Biochemist: The target is an amidase domain-containing protein, with the sequence: MRYERRQDAAYRAGQLAVTNLQAALALAGLVLPSLSNDGPVGCRGLVRLGGCSTDLANRLAEVIAAGAHALQDR

The starting nanobody is: QVQLVESGGGLVQAGGSLRLSCAASGSISNIYVMGWYRQAPGKQREVVATSLGGSLTFYADSVKGRFTISRDNDKNTVDLQMNNLKPEDTADYYCRAITVNRDGEVYDYWGQGTQVTVSS

In silico complex, binder last:
Amino acid sequence: MRYERRQDAAYRAGQLAVTNLQAALALAGLVLPSLSNDGPVGCRGLVRLGGCSTDLANRLAEVIAAGAHALQDR
Amino acid sequence: QVQLVESGGGLVQAGGSLRLSCAASGSISNIYVMGWYRQAPGKQREVVATSLGGSLTFYADSVKGRFTISRDNDKNTVDLQMNNLKPEDTADYYCRAITVNRDGEVYDYWGQGTQVTVSS
Repeated sequence: MRYERRQDAAYRAGQLAVTNLQAALALAGLVLPSLSNDGPVGCRGLVRLGGCSTDLANRLAEVIAAGAHALQDR
Repeated sequence: QVQLVESGGGLVQAGGSLRLSCAASGSISNIYVMGWYRQAPGKQREVVATSLGGSLTFYADSVKGRFTISRDNDKNTVDLQMNNLKPEDTADYYCRAITVNRDGEVYDYWGQGTQVTVSS
């Protein structure tokens, strides 16, 4: 009933988050092979980032650091 | 393969408006990112706006509040509404699409460009 609506909303939030993250990663030329929507859990969204290679992790760190520096300069 | 065709460029007075449109065709079911970039004479290509697959959008600081990107999933188009145009907006405008296939391979596609000239 009402909490079923909250579970549906949490699931859709997870799908949107996965979609957004996949697209942002693709913009940087990256793919997280195990990225998935694992929710809902207790009517909250949950996204699993999953395992990845060390090379991918380092490349992701570089992109995040560059983005963080750009935001601080504003 | 994805093919991108831009339209809507032209000459406009400062303060005016233009709407650019980009139509995607081909293998369009796996397009994750669509966006607009521009290149002024003698300058490097720069991002103007991007539409990430969900509801997330990005705008360059120089166009924020003046430009609006919108994406139509039914028509497989991405549009850029450009308001309050300035001479600094004069450039070739390019549509970009990024796809990810089921093997996780990322492909990058560009249109041929459409010229926007803003006269003062």

Structural biologist: All structures and binding effects here are computed predictions, not experimental measurements.

Biochemist: Numbering sequentially along each chain, the first step changes binder leucine 52 to tyrosine and glycine 104 to arginine. What happens?

Structural biologist: Computed binding goes down, so the starting design remains the baseline. Leu52 in CDR2 rests against the target's helical Ala23 and Ala24, while Gly104 in CDR3 grazes target Val31. The variant cannot be placed reliably, so its contacts are unknown. Tyrosine may be too bulky so close to a helix, but the arginine could also be responsible.

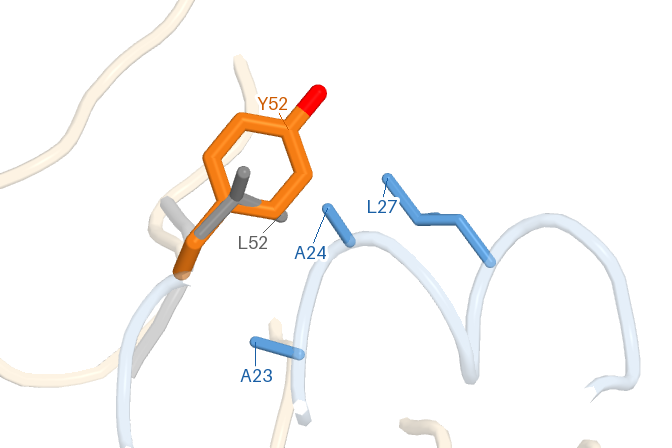
Binder leucine 52 to tyrosine beside target Ala23, Ala24 and Leu27, with the old side chain gray, the new one orange and the target residues blue. In every panel, a dashed line is a polar contact in that particular model; the discussion ignores those that don't recur across predictions.

Biochemist: What about tyrosine 32 to threonine, valine 33 to leucine and leucine 56 to aspartate?

Structural biologist: That combination is predicted to diminish binding. In the baseline's CDR1, Tyr32 covers target Gln22, Ala23 and Ala26, and Val33 meets target Ala23 and Leu27. Leu56 in CDR2 leans on target Asn20. No dependable pose emerges, so I can only infer that reshaping these contacts, or putting a charge into one, spoils the fit.

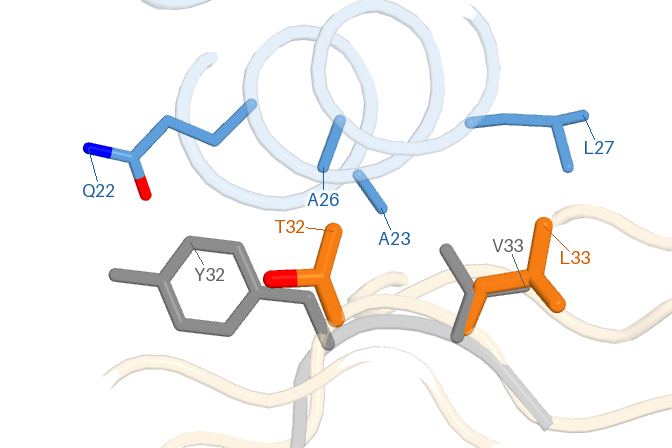
Binder tyrosine 32 to threonine and valine 33 to leucine, overlaid on the baseline pose near target Gln22, Ala23, Ala26 and Leu27.

Biochemist: And tyrosine 32 to histidine with leucine 52 to phenylalanine?

Structural biologist: Computed binding drops. Both original residues touch target Ala23. Histidine offers a smaller, more polar ring, and phenylalanine puts a rigid ring where leucine sat. Either might fit the helix less well, though the variant's placement is too uncertain to tell.

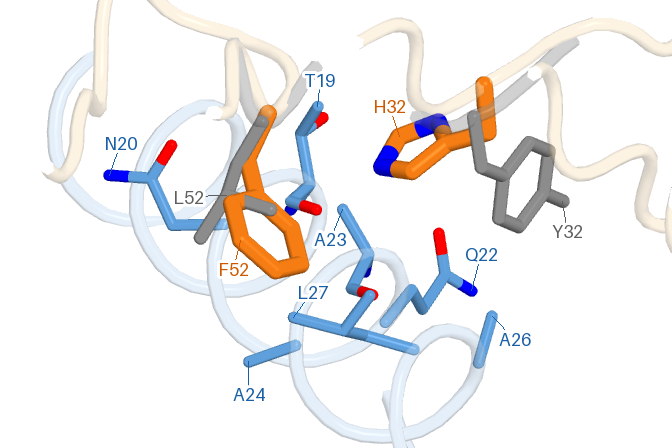
Binder tyrosine 32 to histidine and leucine 52 to phenylalanine, overlaid on the baseline pose near target Gln22, Ala23, Ala24 and Ala26.

Biochemist: The next step takes leucine 52 to isoleucine and glycine 54 to alanine.

Structural biologist: Computed binding goes up sharply, and this becomes the baseline. Ile52 keeps the contacts with target Ala23 and Ala24 and adds Leu27, so branching nearer the backbone seems to suit this nonpolar patch. Ala54 retains the backbone hydrogen bond to target Asn20 and may stiffen CDR2, since alanine allows fewer conformations than glycine. The two contributions cannot be separated.

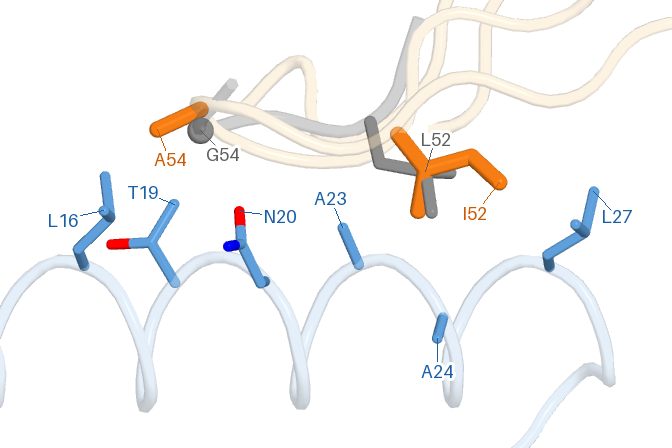
Binder leucine 52 to isoleucine and glycine 54 to alanine, with target Asn20, Ala23, Ala24 and Leu27.

Biochemist: From there, how do glycine 53 to aspartate, leucine 56 to lysine and tyrosine 59 to phenylalanine fare?

Structural biologist: They are predicted to diminish binding greatly. In the baseline, Gly53 skims target Thr19, Asn20 and Ala23, Leu56 lies against target Asn20, and Tyr59 just reaches target Arg74. The variant has no trustworthy pose. One plausible cost is bringing charged groups, which prefer water, up to an uncharged stretch of helix.

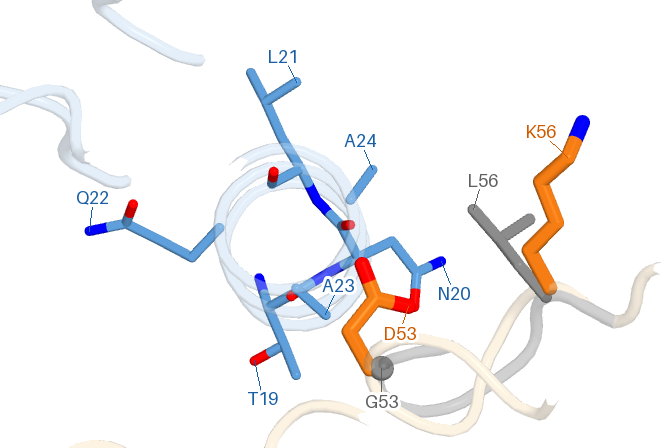
Binder leucine 56 to lysine and glycine 53 to aspartate, overlaid on the baseline pose beside target Thr19 through Ala24.

Biochemist: What follows from isoleucine 52 to serine and arginine 96 to asparagine?

Structural biologist: A large fall in computed binding. Small, polar serine is unlikely to replace isoleucine's cover over target Ala23, Ala24 and Leu27. Arg96 in CDR3 only brushes that leucine, which makes position 52 the likelier cause, but there is no reliable pose to confirm it.

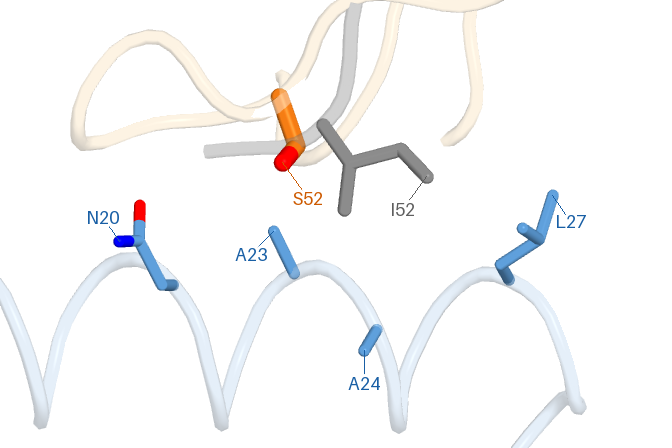
Binder isoleucine 52 to serine, overlaid on the baseline pose with target Asn20, Ala23, Ala24 and Leu27.

Biochemist: And isoleucine 52 to alanine, paired with valine 100 to methionine?

Structural biologist: Computed binding goes down. Ala52 makes only glancing contact with target Asn20, Ala23 and Leu27, and binder Val106 leaves target Gly29. There are gains: Met100 in CDR3 settles against target Val31, which valine hardly reached, binder Tyr32 hydrogen-bonds to target Gln22, and binder Thr50 meets target Leu27. Apparently these do not make up for isoleucine's close fit.

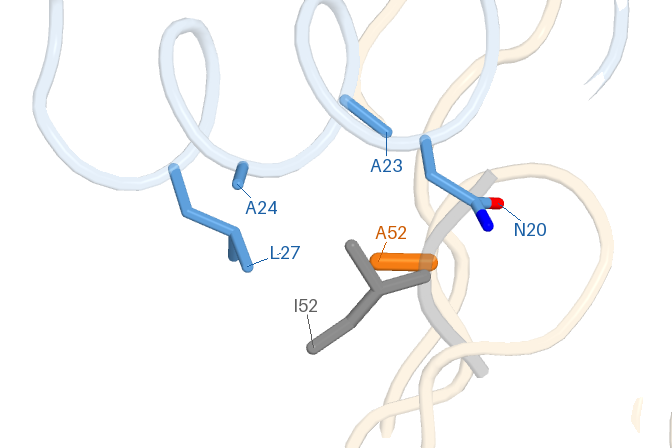
Binder isoleucine 52 to alanine, facing target Asn20, Ala23, Ala24 and Leu27.

Biochemist: Next come serine 55 to threonine and valine 106 to isoleucine.

Structural biologist: The pair is predicted to boost binding, and both replacements carry forward. Thr55 in CDR2 does what serine did, touching target Leu16 and hydrogen-bonding to target Asn20 through backbone and side chain. In CDR3, Val106 lay against target Ala26 and Gly29, whereas Ile106 spreads along the target loop at Gly29, Leu30 and Val31. That added nonpolar contact may help. Framework Lys64 also no longer sits near the like charge of target Arg74.

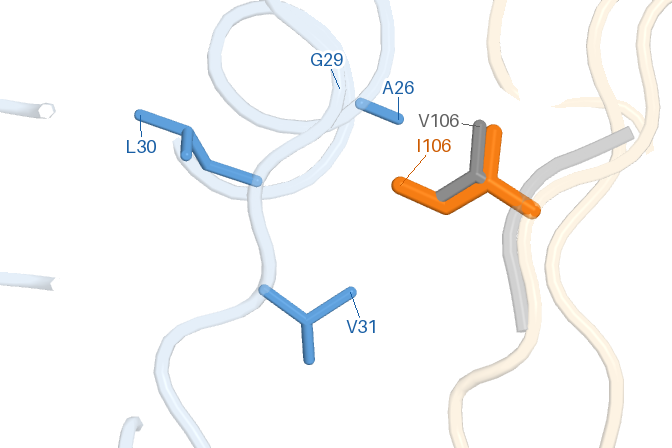
Binder valine 106 to isoleucine, with target Ala26, Gly29, Leu30 and Val31.

Biochemist: What about tyrosine 32 to glycine, isoleucine 52 to valine and threonine 55 to leucine?

Structural biologist: Computed binding falls steeply, and the nanobody shifts on the target. Gly32 only grazes the helix, and Val52 meets target Asn20 and Ala24 while giving up Ala23 and Leu27. Leu55, lacking a hydroxyl, holds no steady contact, and binder Ala54 and Leu56 also let go of target Asn20. Binder Ile98 and Val100 find new helix contacts, which seem a poor exchange for the lost hydrogen bonds and packing.

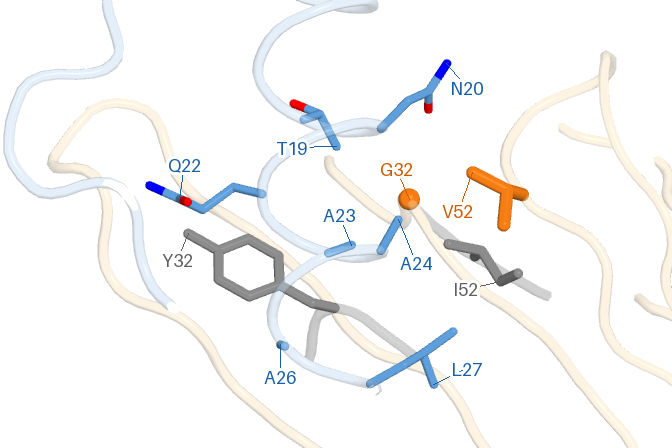
Binder isoleucine 52 to valine and tyrosine 32 to glycine, near target Asn20, Gln22, Ala23, Ala24 and Leu27.

Biochemist: The following step changes alanine 54 to glycine, threonine 55 to glycine and isoleucine 106 to valine.

Structural biologist: It is predicted to diminish binding substantially. Gly55 lacks the hydroxyl that bonded to target Asn20, and valine offers less surface to target Leu30 and Val31. Binder positions 53 to 55 are now all glycine, which could loosen CDR2. With no settled pose, this remains inference.

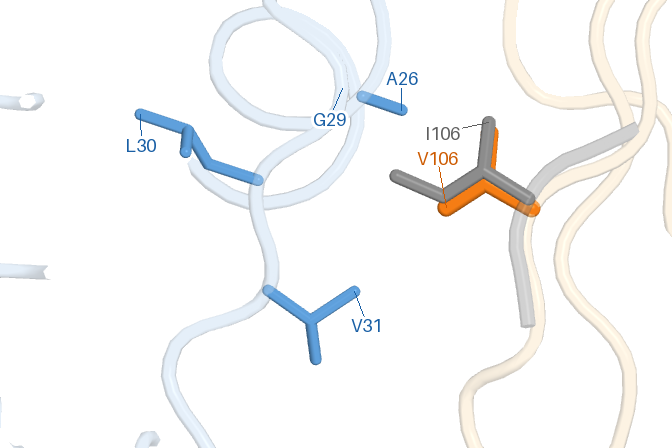
Binder isoleucine 106 to valine, beside target Ala26, Gly29, Leu30 and Val31.

Biochemist: How about tyrosine 32 to aspartate, isoleucine 52 to phenylalanine and isoleucine 98 to phenylalanine?

Structural biologist: Computed binding goes far down. In the baseline, Ile52 and CDR3's Ile98 share target Leu27, and Ile98 also touches target Ala26. Aromatic rings might crowd that patch, while aspartate puts a charge where tyrosine covered target Gln22 and Ala23. The variant's own contacts cannot be read with confidence.

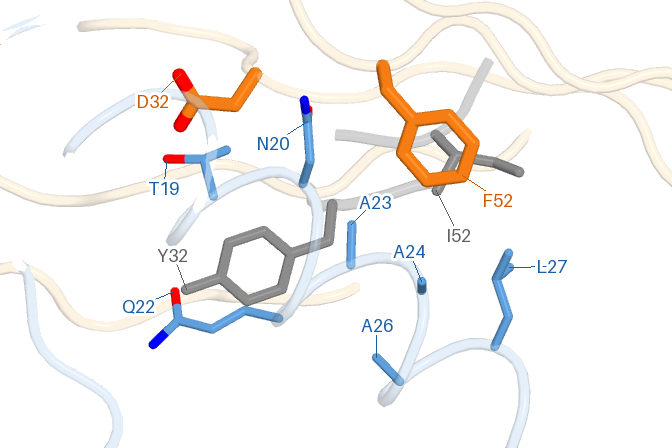
Binder isoleucine 52 to phenylalanine and tyrosine 32 to aspartate, with target Gln22, Ala23, Ala24 and Leu27.

Biochemist: And tyrosine 32 to glutamine, leucine 56 to isoleucine and glycine 104 to asparagine?

Structural biologist: Computed binding goes up, and all three join the baseline. Gln32 keeps the contacts with target Gln22 and Ala23, adds Ala26, and hydrogen-bonds to the backbone of Ala23. A slender amide may reach backbone that the small alanines leave accessible. Ile56 rests on target Asn20 as leucine did, and Asn104 sits against target Val31, which glycine scarcely touched. No single replacement can take the credit.

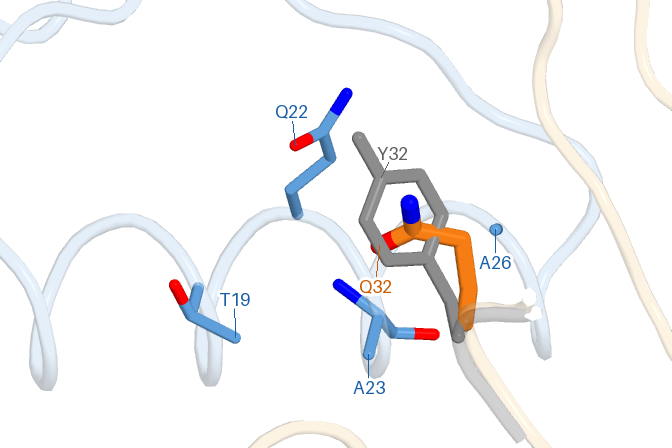
Binder tyrosine 32 to glutamine, with target Thr19, Gln22, Ala23 and Ala26.

Biochemist: Now take glutamine 32 to glutamate, alanine 54 to leucine and isoleucine 106 to glutamate.

Structural biologist: Predicted binding diminishes markedly. Glu32 hydrogen-bonds to target Gln22 but loses Ala26 and the bond to Ala23's backbone, as might be expected of a carboxylate with no hydrogen to donate. Glu106 touches target Ala26 and Gly29 and abandons the hydrophobic Leu30 and Val31. Binder Leu54 and Thr55 both gain contact with target Leu16, evidently without compensating.

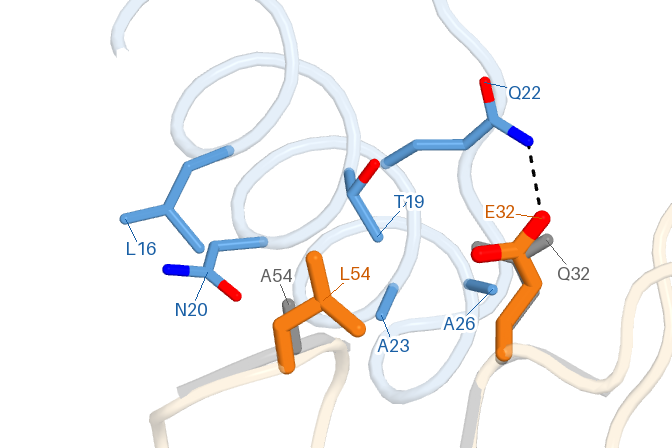
Binder glutamine 32 to glutamate and alanine 54 to leucine, near target Leu16, Thr19, Gln22, Ala23 and Ala26.

Biochemist: What do glutamine 32 to arginine, isoleucine 98 to aspartate and isoleucine 106 to glutamine do?

Structural biologist: They send computed binding sharply down, leaving no credible pose. The isoleucines covered target Ala26, Leu27 and the loop from Gly29 to Val31. Those residues offer no side-chain partners for a charge or an amide, so burying such groups there is probably costly. Arginine may also be too long for glutamine's place.

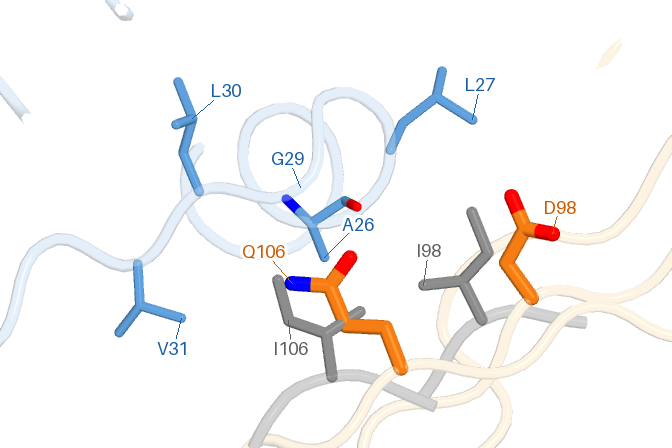
Binder isoleucine 106 to glutamine and isoleucine 98 to aspartate, with target Ala26, Leu27, Gly29, Leu30 and Val31.

Biochemist: Then glycine 53 to proline with isoleucine 56 to threonine?

Structural biologist: This step is predicted to diminish binding strongly. Pro53 presses on target Thr19 and Ala23, which glycine only skimmed, but the shorter Thr56 loses its hold on target Asn20. Binder Ile52 loses target Leu27, and Gln32 loses target Ala26 and its bond to Ala23. Proline's ring may prop the binder away from the helix.

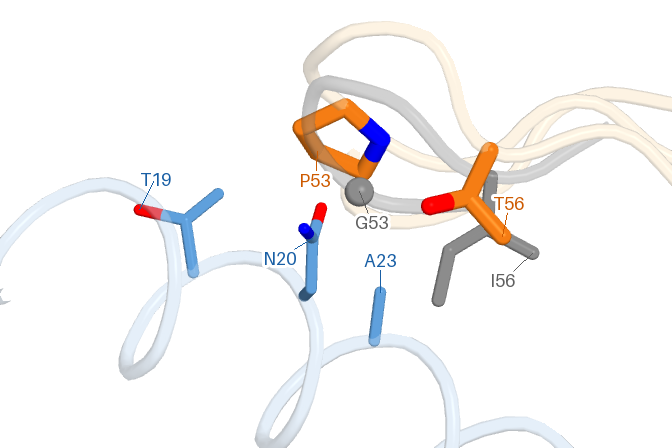
Binder glycine 53 to proline and isoleucine 56 to threonine, beside target Thr19, Asn20 and Ala23.

Biochemist: What happens with alanine 54 to tyrosine, isoleucine 56 to leucine and isoleucine 98 to alanine?

Structural biologist: Computed binding goes down a long way. Tyr54 adds target Leu16 and Leu56 stays on target Asn20, so CDR2 remains engaged. Ala98, however, no longer reaches target Ala26 or Leu27, and binder Gln32 loses target Ala26 and its backbone partner at Ala23. The gap at position 98 is my main suspect, even though binder Ile106 moves onto target Ala26.

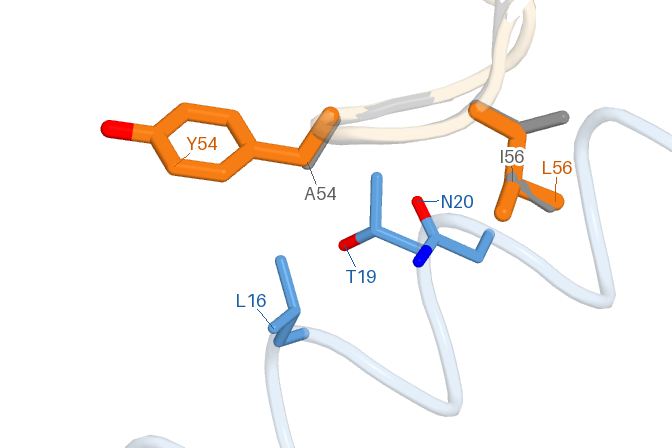
Binder alanine 54 to tyrosine and isoleucine 56 to leucine, with target Leu16, Thr19 and Asn20.

Biochemist: And isoleucine 98 to tryptophan plus asparagine 104 to methionine?

Structural biologist: Together they are predicted to diminish binding. Met104 keeps target Val31 and extends to Pro33, while Trp98 keeps target Leu27 but loses Ala26. Binder Gln32 again loses target Ala26 and the Ala23 bond, and Ala54 leaves target Thr19. The broad indole may disturb how its neighbours sit on the helix.

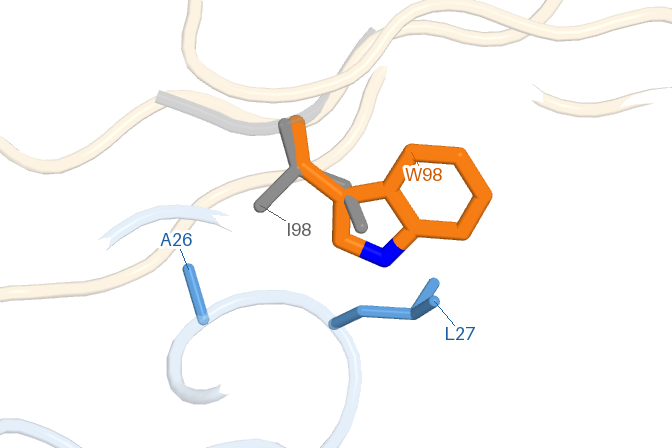
Binder isoleucine 98 to tryptophan, next to target Ala26 and Leu27.

Biochemist: How about glutamine 32 to leucine and arginine 96 to glutamine?

Structural biologist: Computed binding is essentially unchanged, and the baseline stays. Leu32 touches target Gln22 and Ala23, without the Ala26 contact or the hydrogen bond. Gln96 gives up arginine's faint touch on target Leu27, and binder Ala54 loses target Thr19. So the Gln32 hydrogen bond may be dispensable, unless the two replacements offset each other.

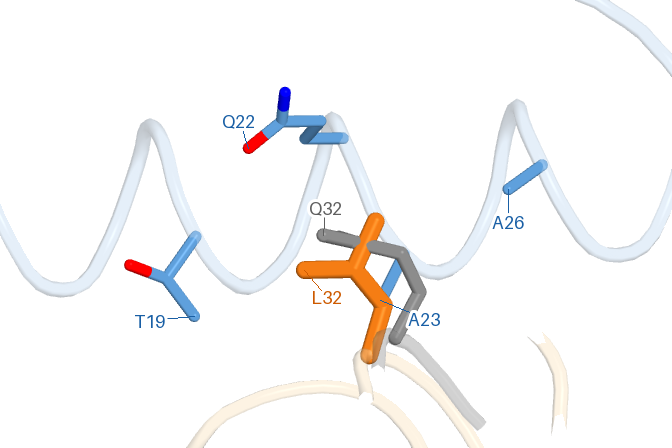
Binder glutamine 32 to leucine, facing target Thr19, Gln22, Ala23 and Ala26.

Biochemist: What about glutamine 32 to tryptophan with isoleucine 98 to phenylalanine?

Structural biologist: Computed binding drops heavily. Trp32 still covers target Gln22, Ala23 and Ala26, though without the hydrogen bond. Phe98 keeps target Leu27 but loses Ala26, and binder Ile106 trades target Leu30 for Ala26. The rings may fit poorly, but these modest contact changes do not fully explain so large a loss.

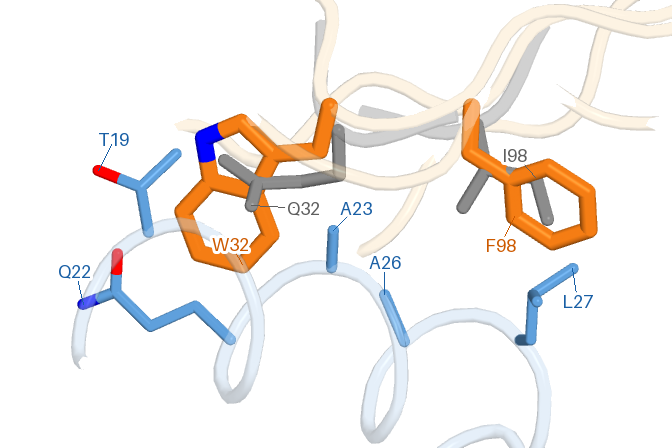
Binder glutamine 32 to tryptophan and isoleucine 98 to phenylalanine, with target Gln22, Ala23, Ala26 and Leu27.

Biochemist: Which design comes out best overall?

Structural biologist: The one carrying Gln32, Ile52, Ala54, Thr55, Ile56, Asn104 and Ile106. Its computed binding is far above the starting design's, and its interface is confidently predicted, although binder Lys64 again lies near target Arg74. Its sequence is: QVQLVESGGGLVQAGGSLRLSCAASGSISNIQVMGWYRQAPGKQREVVATSIGATITFYADSVKGRFTISRDNDKNTVDLQMNNLKPEDTADYYCRAITVNRDNEIYDYWGQGTQVTVSS

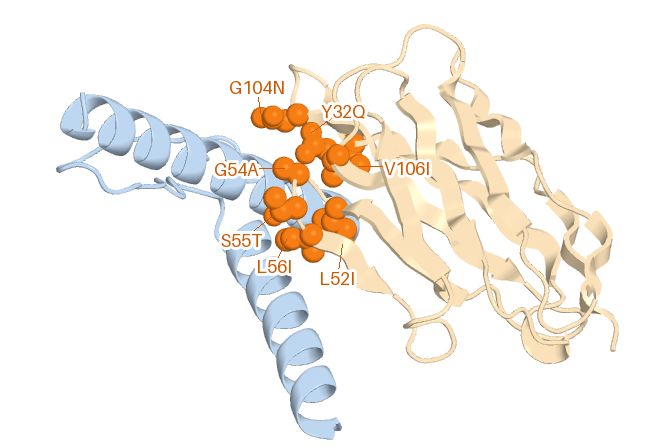
The whole final complex, with the target pale blue, the binder pale orange and the side chains that differ from the start as orange spheres.

Biochemist: So what does this target want from a binder?

Structural biologist: The predictions favor medium-sized aliphatic side chains over the target's nonpolar surface. Binder Ile52 and Ile98, alongside Val33, cover the helical patch of target Ala23, Ala24, Ala26 and Leu27. Binder Ile106 follows the target loop from Gly29 to Val31, where Asn104 joins it.

Around target Asn20, they favor a CDR2 with glycine at 53, alanine at 54 making a backbone hydrogen bond, a hydroxyl at 55, and isoleucine or leucine at 56. At binder position 32, glutamine fits, and leucine appears tolerable.

They disfavor designs that shrink binder positions 52 or 98, make either aromatic or polar, put proline at 53, or bring charge to 32, 53, 56, 98 or 106. Because every step combines replacements, these are trends across designs, and the role of each residue is inferred.